# Nanobody replacements against an Htaa domain-containing protein

The target is an Htaa domain-containing protein from Actinomycetes, possibly a single domain of it.

Target sequence: MSATEPLLGLRWGIKATFLTYIARMPDGQGSVSGGAQPAENDEFVFEPDPSAAVPEGVDGFWAFRGDVRFQGHFGLLYVRIADPHVVLRGTEAELNVVEPFESETKPRIPLVRFTPRPGAAPPGLQTWEAADVRLLAEGAGLFNNVYSVGEPFEPLSITLPATSQTG

Starting nanobody (VHH): QVQLVESGGGLVQAGGSLRLSCAASGFELNDNQTGWYRQAPGKQRELVAAIRAHTNYFYADFVKGRFTISRGNAKNTVYLQMNSLSVEDTAVYYCATIEVIHDPWQYYPYWGQGTQVTVSS

The two are predicted to dock like this:
């Protein structure tokens, strides 16, 4: 297998047991669009969204766009992970997503928390990684509480252009 | 003894309104994803509206703002307010909810028995 150029954005498998459940359902369906694309190892890459407004009172902010959807049970079961934003306060990050339905202005849904750490990156790029990604209370309801608050979710990484690194 | 019981169906003239109720018996709905489906004679059952996890709402395109789904205060009842009804809305309306079944976990839909809605011209 040849190595490929790393994609910019948020790379995340979300939750492997959920993806496996959808894949095994007779009417299970998924879609990836809007700036997200599938990647190796059943992961998704959400592209950077530099146009997103920075929230007040944060120590860091990474915004991404893309729309990943899963459904089954004649559409009653529906999970949408779209336009993830990562908000840093101190050393802890929260990944939040858009409200799955309605175009009305609604609060974003906190989904997972993690502590990002610098990762290895090719020249010109910087990478942040998190191995210990945990479900937040607000996110548990998106999965109909099949996963408890604090449930481990898949590791994630963020790859962006390096800032001010050239001499 | 776990049941979903629909009520509020009946005969109504076009342009009229009905309010359907779905009550859980033997368990609590709480914040479970709960929805209304309908099935007209000779047609497939189709999702009409749902309250999904959190405050997430869904409405089928044919609803066009005429129907509103809501939860009751005790979180054991879900309603479908149907306004501006037309003959095309004639169907049996079913309530369904998702429970999690453990060992191994899976989502399991429970269905009510249905309530007839008939819209006359």
């Amino acid at each position: 297998m040849s190595a490929t150029e790393p994609l910019l954005g948020l790379r995340w498998g979300i939750k492997a047991t959920f993806l496996t459940y959808i894949a095994r359902m007779p009417d299970g369906q998924g879609s990836v669009s809007g700036g997200a694309q599938p990647a190796e190892n059943d992961e998704f890459v959400f592209e950077p969204d530099p146009s997103a407004a920075v929230p007040e009172g944060v120590d860091g902010f990474w915004a991404f766009r893309g729309d990943v959807r899963f459904q089954g049970h004649f559409g009653l079961l529906y999970v949408r992970i779209a336009d993830p934003h990562v908000v840093l306060r101190g050393t802890e990050a929260e990944l939040n997503v858009v409200e799955p339905f309605e175009s009305e202005t609604k609060p974003r849904i906190p989904l997972v928390r993690f502590t990002p750490r610098p990762g290895a990156a090719p020249p010109g790029l910087q990478t942040w990684e998190a191995a210990d990604v945990r479900l937040l209370a607000e996110g548990a309801g998106l999965f109909n509480n099949v996963y408890s608050v604090g449930e481990p979710f898949e590791p994630l990484s963020i790859t962006l252009p390096a800032t001010s690194q050239t001499g | 003894q776990v049941q979903l019981v629909e009520s509020g169906g009946g005969l109504v003239q076009a342009g009229g309104s009905l309010r359907l109720s779905c009550a859980a018996s033997g368990f609590e709905l709480n914040d479970n994803q709960t929805g209304w489906y309908r099935q007209a004679p000779g047609k497939q059952r189709e999702l009409v509206a749902a309250i999904r996890a959190h405050t997430n709402y869904f409405y089928a395109d044919f609803v066009k703002g005429r129907f509103t789904i809501s939860r009751g205060n005790a979180k054991n009842t879900v309603y479908l307010q149907m306004n501006s009804l037309s003959v095309e809305d004639t169907a049996v309306y079913y309530c369904a909810t998702i429970e999690v079944i453990h060992d191994p976990w899976q989502y399991y839909p429970y269905w009510g028995q249905g309530t007839q809605v008939t819209v006359s011209s």

Numbering is sequential along each chain. The target's site includes helical Thr17, Phe18 and Tyr21, the loop from His73 to Leu76, strand residue Leu77, the loop around Phe101, and the stretch from Gly141 to Tyr147.

At the start, the binder's CDR3 spans target Tyr21, Leu77 and Val146, its CDR2 meets Phe101, and its framework rests against Phe74 and Leu76. All structures and binding effects here are computed, and none is measured. Each mutant is built on the running best and compared with it.

## Val100Phe

Val100Phe in CDR3 is predicted to be strongly deleterious. Valine rests against target Val146, whereas the mutant cannot be placed reliably on the target. The ring may be too large for this spot. The starting design stays.

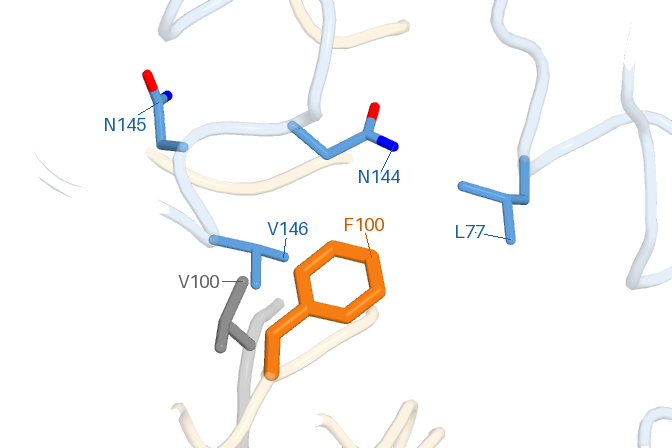
Val100Phe near target Leu77, Asn144 and Val146, with the old side chain in gray, the new one in orange and target residues in blue. Dashes in these pictures mark polar contacts in a single prediction; the text counts only contacts that most of the models share.

## Tyr107Met

Tyr107Met in CDR3 ranks far worse and is dropped. Tyrosine contacts target Phe18, Tyr21, Leu77, Phe143, Asn144 and Val146, and its hydroxyl hydrogen-bonds to the Phe143 backbone. The mutant has no dependable binding geometry, plausibly because flexible methionine offers neither the broad ring nor the hydroxyl.

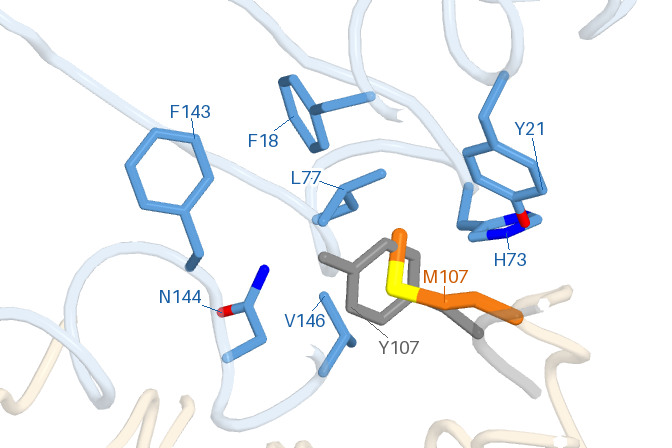
Tyr107Met among target Phe18, Tyr21, Leu77 and Phe143.

## Thr34Val/Pro109Ser

Thr34Val/Pro109Ser is a large predicted loss, and neither replacement is kept. Thr34 in CDR1 has no persistent target contact, while Pro109 in CDR3 lies against target His73. The mutant's placement is uncertain. Serine may loosen CDR3, or valine may disturb the binder internally, but the effects cannot be separated.

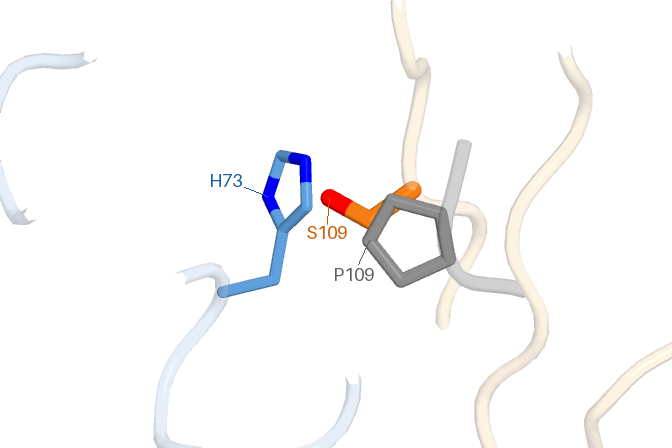
Pro109Ser beside target His73.

## Tyr57Phe/Val100Ile

Predicted affinity is much lower with Tyr57Phe/Val100Ile, so the starting design remains. Tyr57 in CDR2 only grazes target Phe101, Glu102 and Lys106, and Val100 meets target Val146. No reliable complex emerges. Crowding at position 100 would fit the Val100Phe result, although losing the tyrosine hydroxyl could also matter.

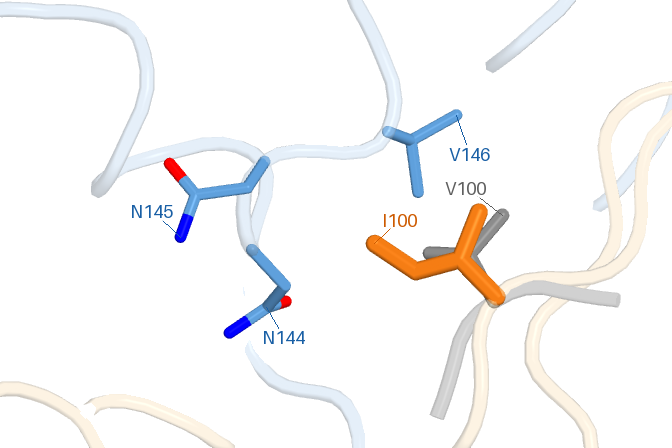
Val100Ile near target Asn144, Asn145 and Val146.

## Phe58Asn

Phe58Asn in CDR2 is predicted to be beneficial and becomes the running best. Asparagine keeps the contact with target Phe101. Nearby, binder Asn56 gains contact with target Glu99, and binder Tyr57 forms a backbone-to-backbone hydrogen bond with target Glu102. The smaller side chain may let CDR2 settle closer to this target loop.

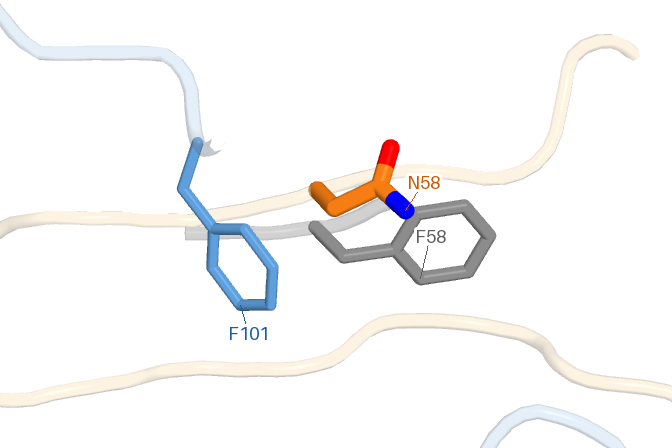
Phe58Asn beside target Phe101.

## Tyr57Lys/Tyr107Ile

Tyr57Lys/Tyr107Ile is predicted to be very harmful and is discarded. Lys57 preserves the backbone bond to target Glu102. Ile107 still reaches target Tyr21, Leu77 and Val146, but loses Phe18, Phe143 and Asn144, along with the hydrogen bonds to His73 and Phe143. Binder Val100 and Gln106 also lose contact with target Asn144 and Tyr21, respectively. This points toward position 107 without isolating it.

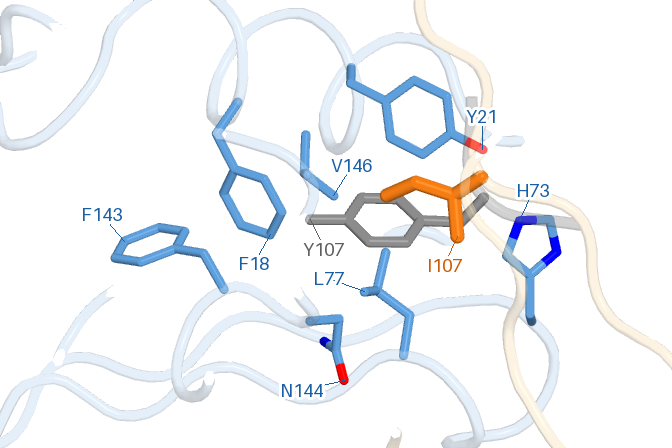
Tyr107Ile among target Phe18, Tyr21, Phe143 and Val146.

## Arg52Thr

Arg52Thr in CDR2 ranks worse, so arginine stays. In the running best, it forms a salt bridge with target Glu99 and lies against Phe101. Short, uncharged threonine keeps only the Phe101 contact. Binder His54 gains contacts with target Glu99 and Ile109, which apparently do not make up for the lost charge pairing.

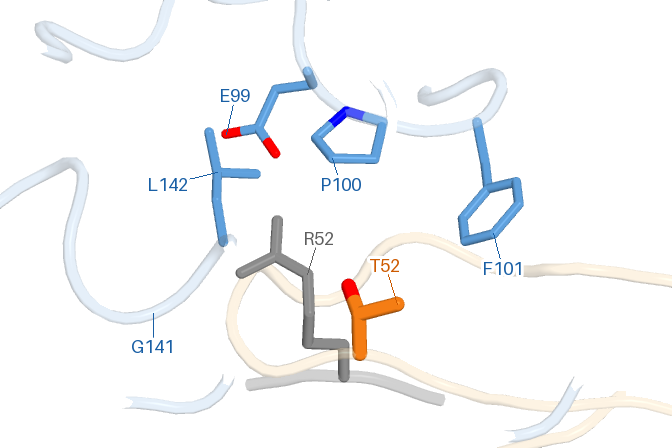
Arg52Thr near target Glu99, Phe101 and Gly141.

## Pro109Phe

Pro109Phe brings a large predicted loss and is set aside. Proline contacts target His73, while the mutant finds no convincing position on the target. Together with the earlier serine-containing mutant, this suggests that proline's compact ring and restricted backbone help shape the end of CDR3.

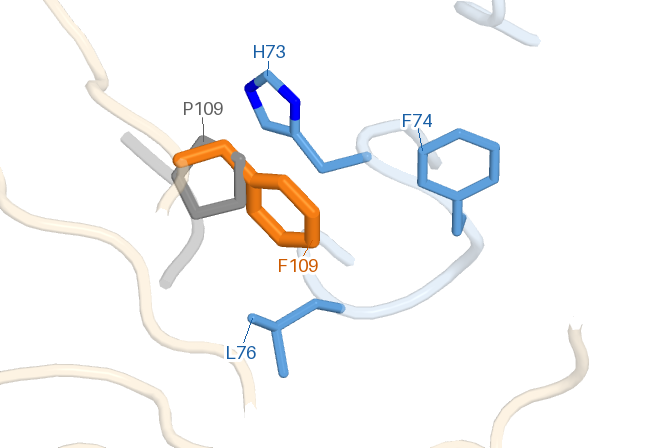
Pro109Phe near target His73, Phe74 and Leu76.

## Val100Phe with Asn58 present

Val100Phe ranks far worse on this background too, and valine is retained. Here valine touches target Asn144 as well as Val146. Phenylalanine again leaves the complex poorly defined, consistent with limited room beside this target loop.

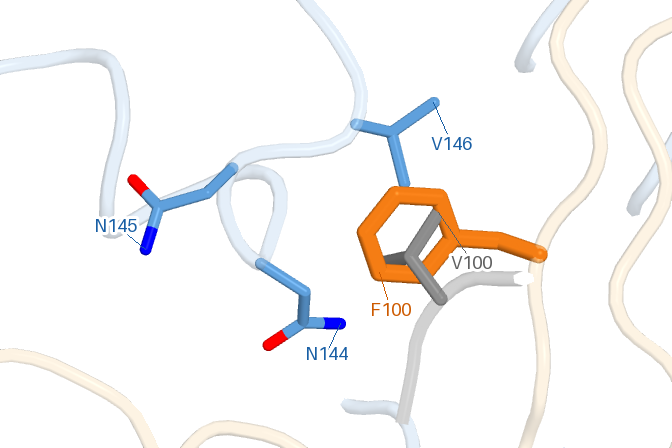
Val100Phe beside target Asn144, Asn145 and Val146.

## Trp105Arg

Trp105Arg in CDR3 is predicted to be neutral. Tryptophan covers target Thr17, Tyr21, Val146 and Tyr147. Arginine keeps only Tyr147 but adds a salt bridge to target Glu151, while binder Gln106 loses target Tyr21. The charge pairing may offset the lost packing. The running best keeps tryptophan.

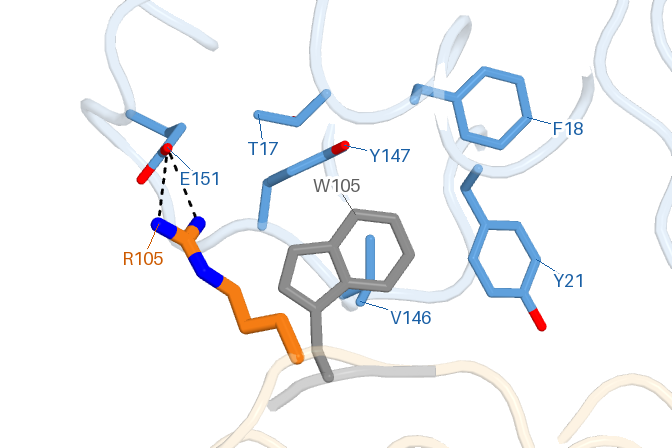
Trp105Arg among target Thr17, Tyr21, Tyr147 and Glu151.

## Tyr57Pro

Tyr57Pro lowers predicted affinity and is not kept. The backbone bond to target Glu102 disappears, plausibly because proline lacks an amide hydrogen and constrains the chain. Binder Arg52 loses its salt bridge, and Ala50 and Asn56 leave target Phe101. New interactions of binder Thr55 with target Glu99 and binder Asn56 with target Ser103 seem insufficient to compensate.

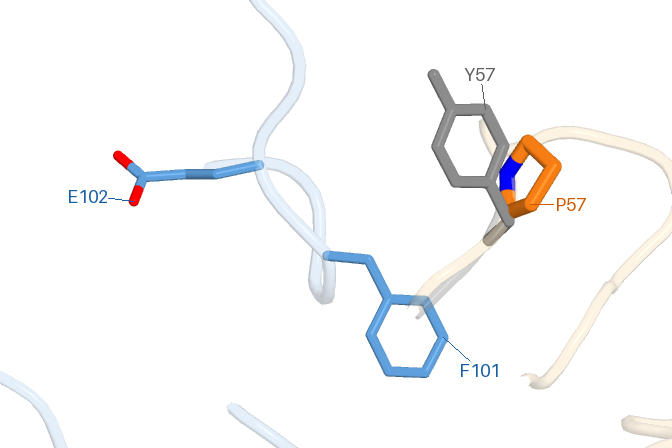
Tyr57Pro beside target Phe101 and Glu102.

## Gln33Thr/Ile98Leu

Gln33Thr/Ile98Leu is a predicted gain, and both replacements carry forward. In CDR1, Gln33 hydrogen-bonds to the target Leu76 backbone, whereas Thr33 packs against Leu76 and hydrogen-bonds to Asn144. Threonine's methyl and hydroxyl seem suited to this mixed surface. In CDR3, Leu98 keeps isoleucine's contacts with target Leu76, Leu77 and Asn144, while binder Val100 loses Asn144. Neither replacement can be credited alone.

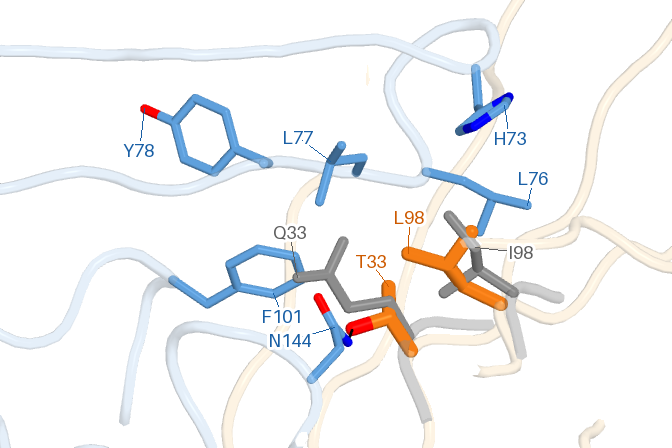
Gln33Thr/Ile98Leu around target Leu76, Leu77 and Asn144.

## Tyr107Gln

Tyr107Gln is predicted to be strongly deleterious, and tyrosine stays. Glutamine touches target Asn144 and Val146 and hydrogen-bonds to Asn144, but gives up packing with Phe18, Tyr21, Leu77 and Phe143, plus the Phe143 backbone bond. Binder Thr33, Tyr37 and Leu98 gain hydrogen bonds, though Leu98 loses its packing against target Asn144. Extra polar contacts appear a poor substitute for the ring in this hydrophobic patch.

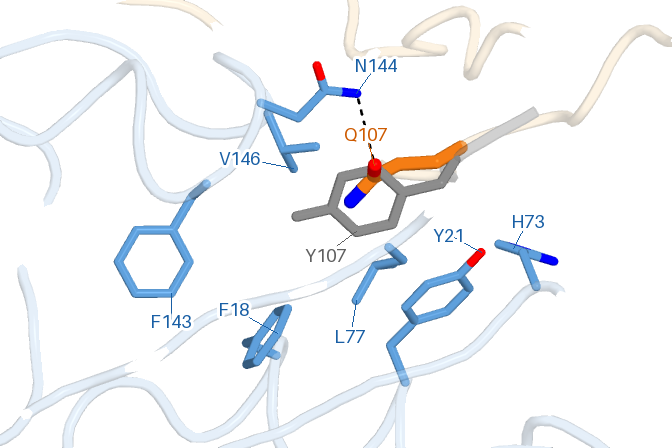
Tyr107Gln among target Phe18, Tyr21, Phe143 and Asn144.

## Val100Phe with Thr33 and Leu98 present

Val100Phe once more gives much lower predicted affinity and is dropped. This time phenylalanine is modelled against target Val146, like valine, but binder Leu98 loses target Asn144 and binder Trp105 loses target Thr17. The ring may fit only by displacing its CDR3 neighbors.

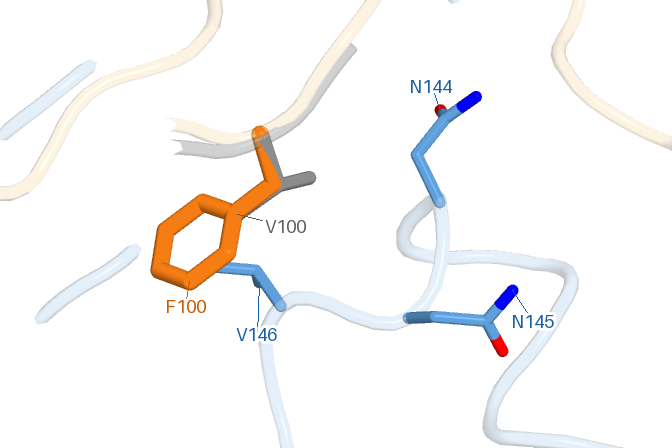
Val100Phe near target Asn144, Asn145 and Val146.

## Gly35Tyr

Gly35Tyr in CDR1 ranks far worse, so glycine remains. Glycine only brushes target Leu76, whereas tyrosine packs against it and bonds to its backbone, and binder Trp111 also reaches it. However, binder Tyr37 loses its own Leu76 backbone bond and its packing with target Phe74, and binder Thr33 loses its bond to target Asn144. The added bulk seems to compete with existing interactions.

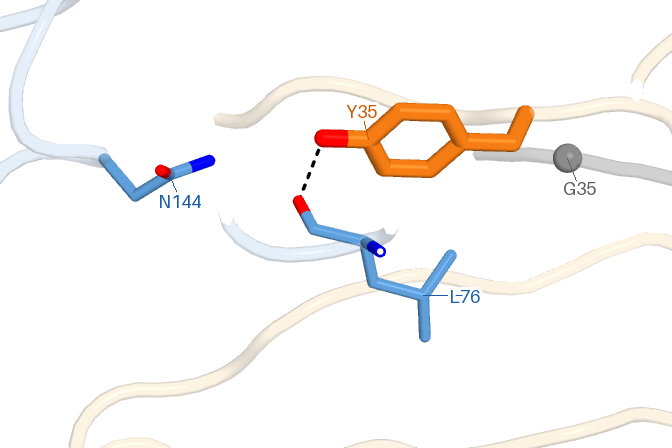
Gly35Tyr near target Leu76 and Asn144.

## Thr55Arg

Thr55Arg in CDR2 is predicted to be helpful and joins the running best. Threonine skims target Glu102, Ser103 and Glu104, and arginine makes no lasting contact. Binder Arg52, however, gains hydrogen bonds to the backbone of target Gly75 and Leu76. The benefit may come from a loop adjustment or attraction to the nearby glutamates, but contacts at position 55 do not explain it.

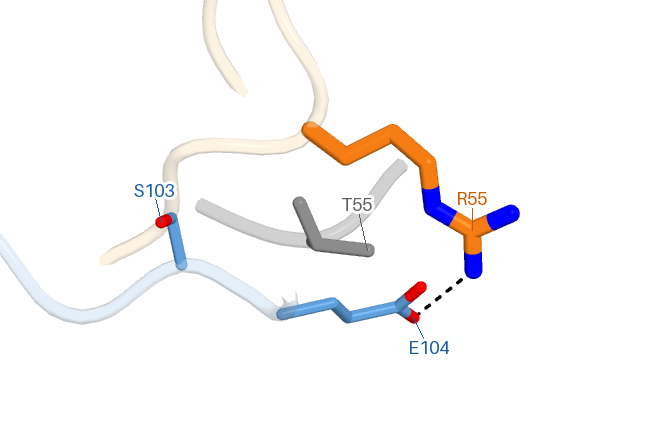
Thr55Arg near target Ser103 and Glu104.

## Leu98Ile

The reversion Leu98Ile is predicted to be harmless, ranking about the same, and leucine stays. Isoleucine keeps target Leu76 and Leu77 but loses His73 and Asn144, while binder Gln106 gains target Tyr21. Either side chain seems adequate, which suggests that Thr33 supplied the earlier paired gain, although the background has since changed.

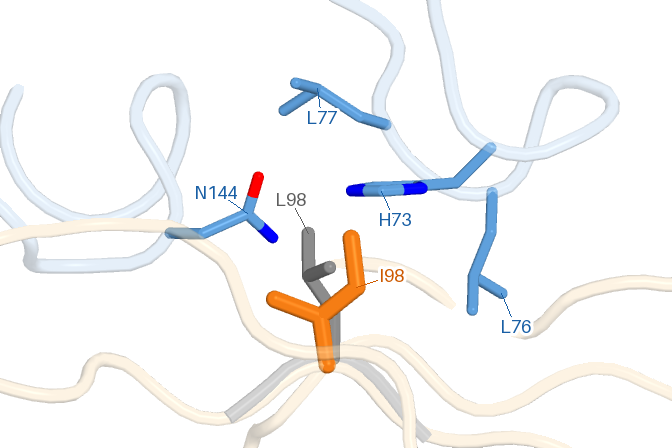
Leu98Ile among target His73, Leu76, Leu77 and Asn144.

## Gln33Thr/Thr55Arg/Phe58Asn/Ile98Leu

The overall best design carries Gln33Thr/Thr55Arg/Phe58Asn/Ile98Leu. It ranks far better than the start, and its interface is predicted with confidence.

Final sequence: QVQLVESGGGLVQAGGSLRLSCAASGFELNDNTTGWYRQAPGKQRELVAAIRAHRNYNYADFVKGRFTISRGNAKNTVYLQMNSLSVEDTAVYYCATLEVIHDPWQYYPYWGQGTQVTVSS

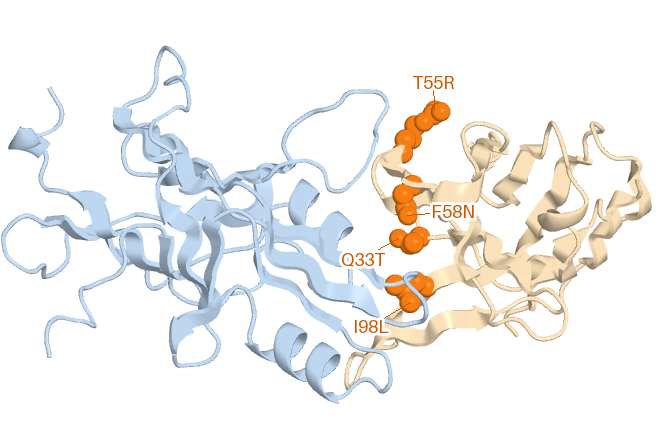
The whole final complex, with the target in pale blue, the binder in pale orange and side chains that differ from the start as orange spheres.

## What this target wants from a binder

In CDR3, the predictions favor tyrosine at 107, with its ring among target Phe18, Tyr21 and Phe143 and its hydroxyl on the Phe143 backbone. They also favor compact valine at 100 against target Val146, proline at 109 against His73, and leucine or isoleucine at 98 over Leu76 and Leu77. Position 105 accepts either tryptophan's packing or arginine's salt bridge.

Around target Phe74 and Leu76, the favored binder combines Thr33, which also bonds to target Asn144, with space-saving Gly35. Framework Tyr37 and Trp111 supply aromatic contacts there, though neither is varied. In CDR2, the predictions prefer arginine at 52 and 55, asparagine over phenylalanine at 58, and a backbone able to hydrogen-bond at 57.

They disfavor bulky rings at 35, 100 and 109, proline at 57, threonine at 52, and the nonaromatic side chains tried at 107. New contacts often fail to help when established ones are lost in exchange.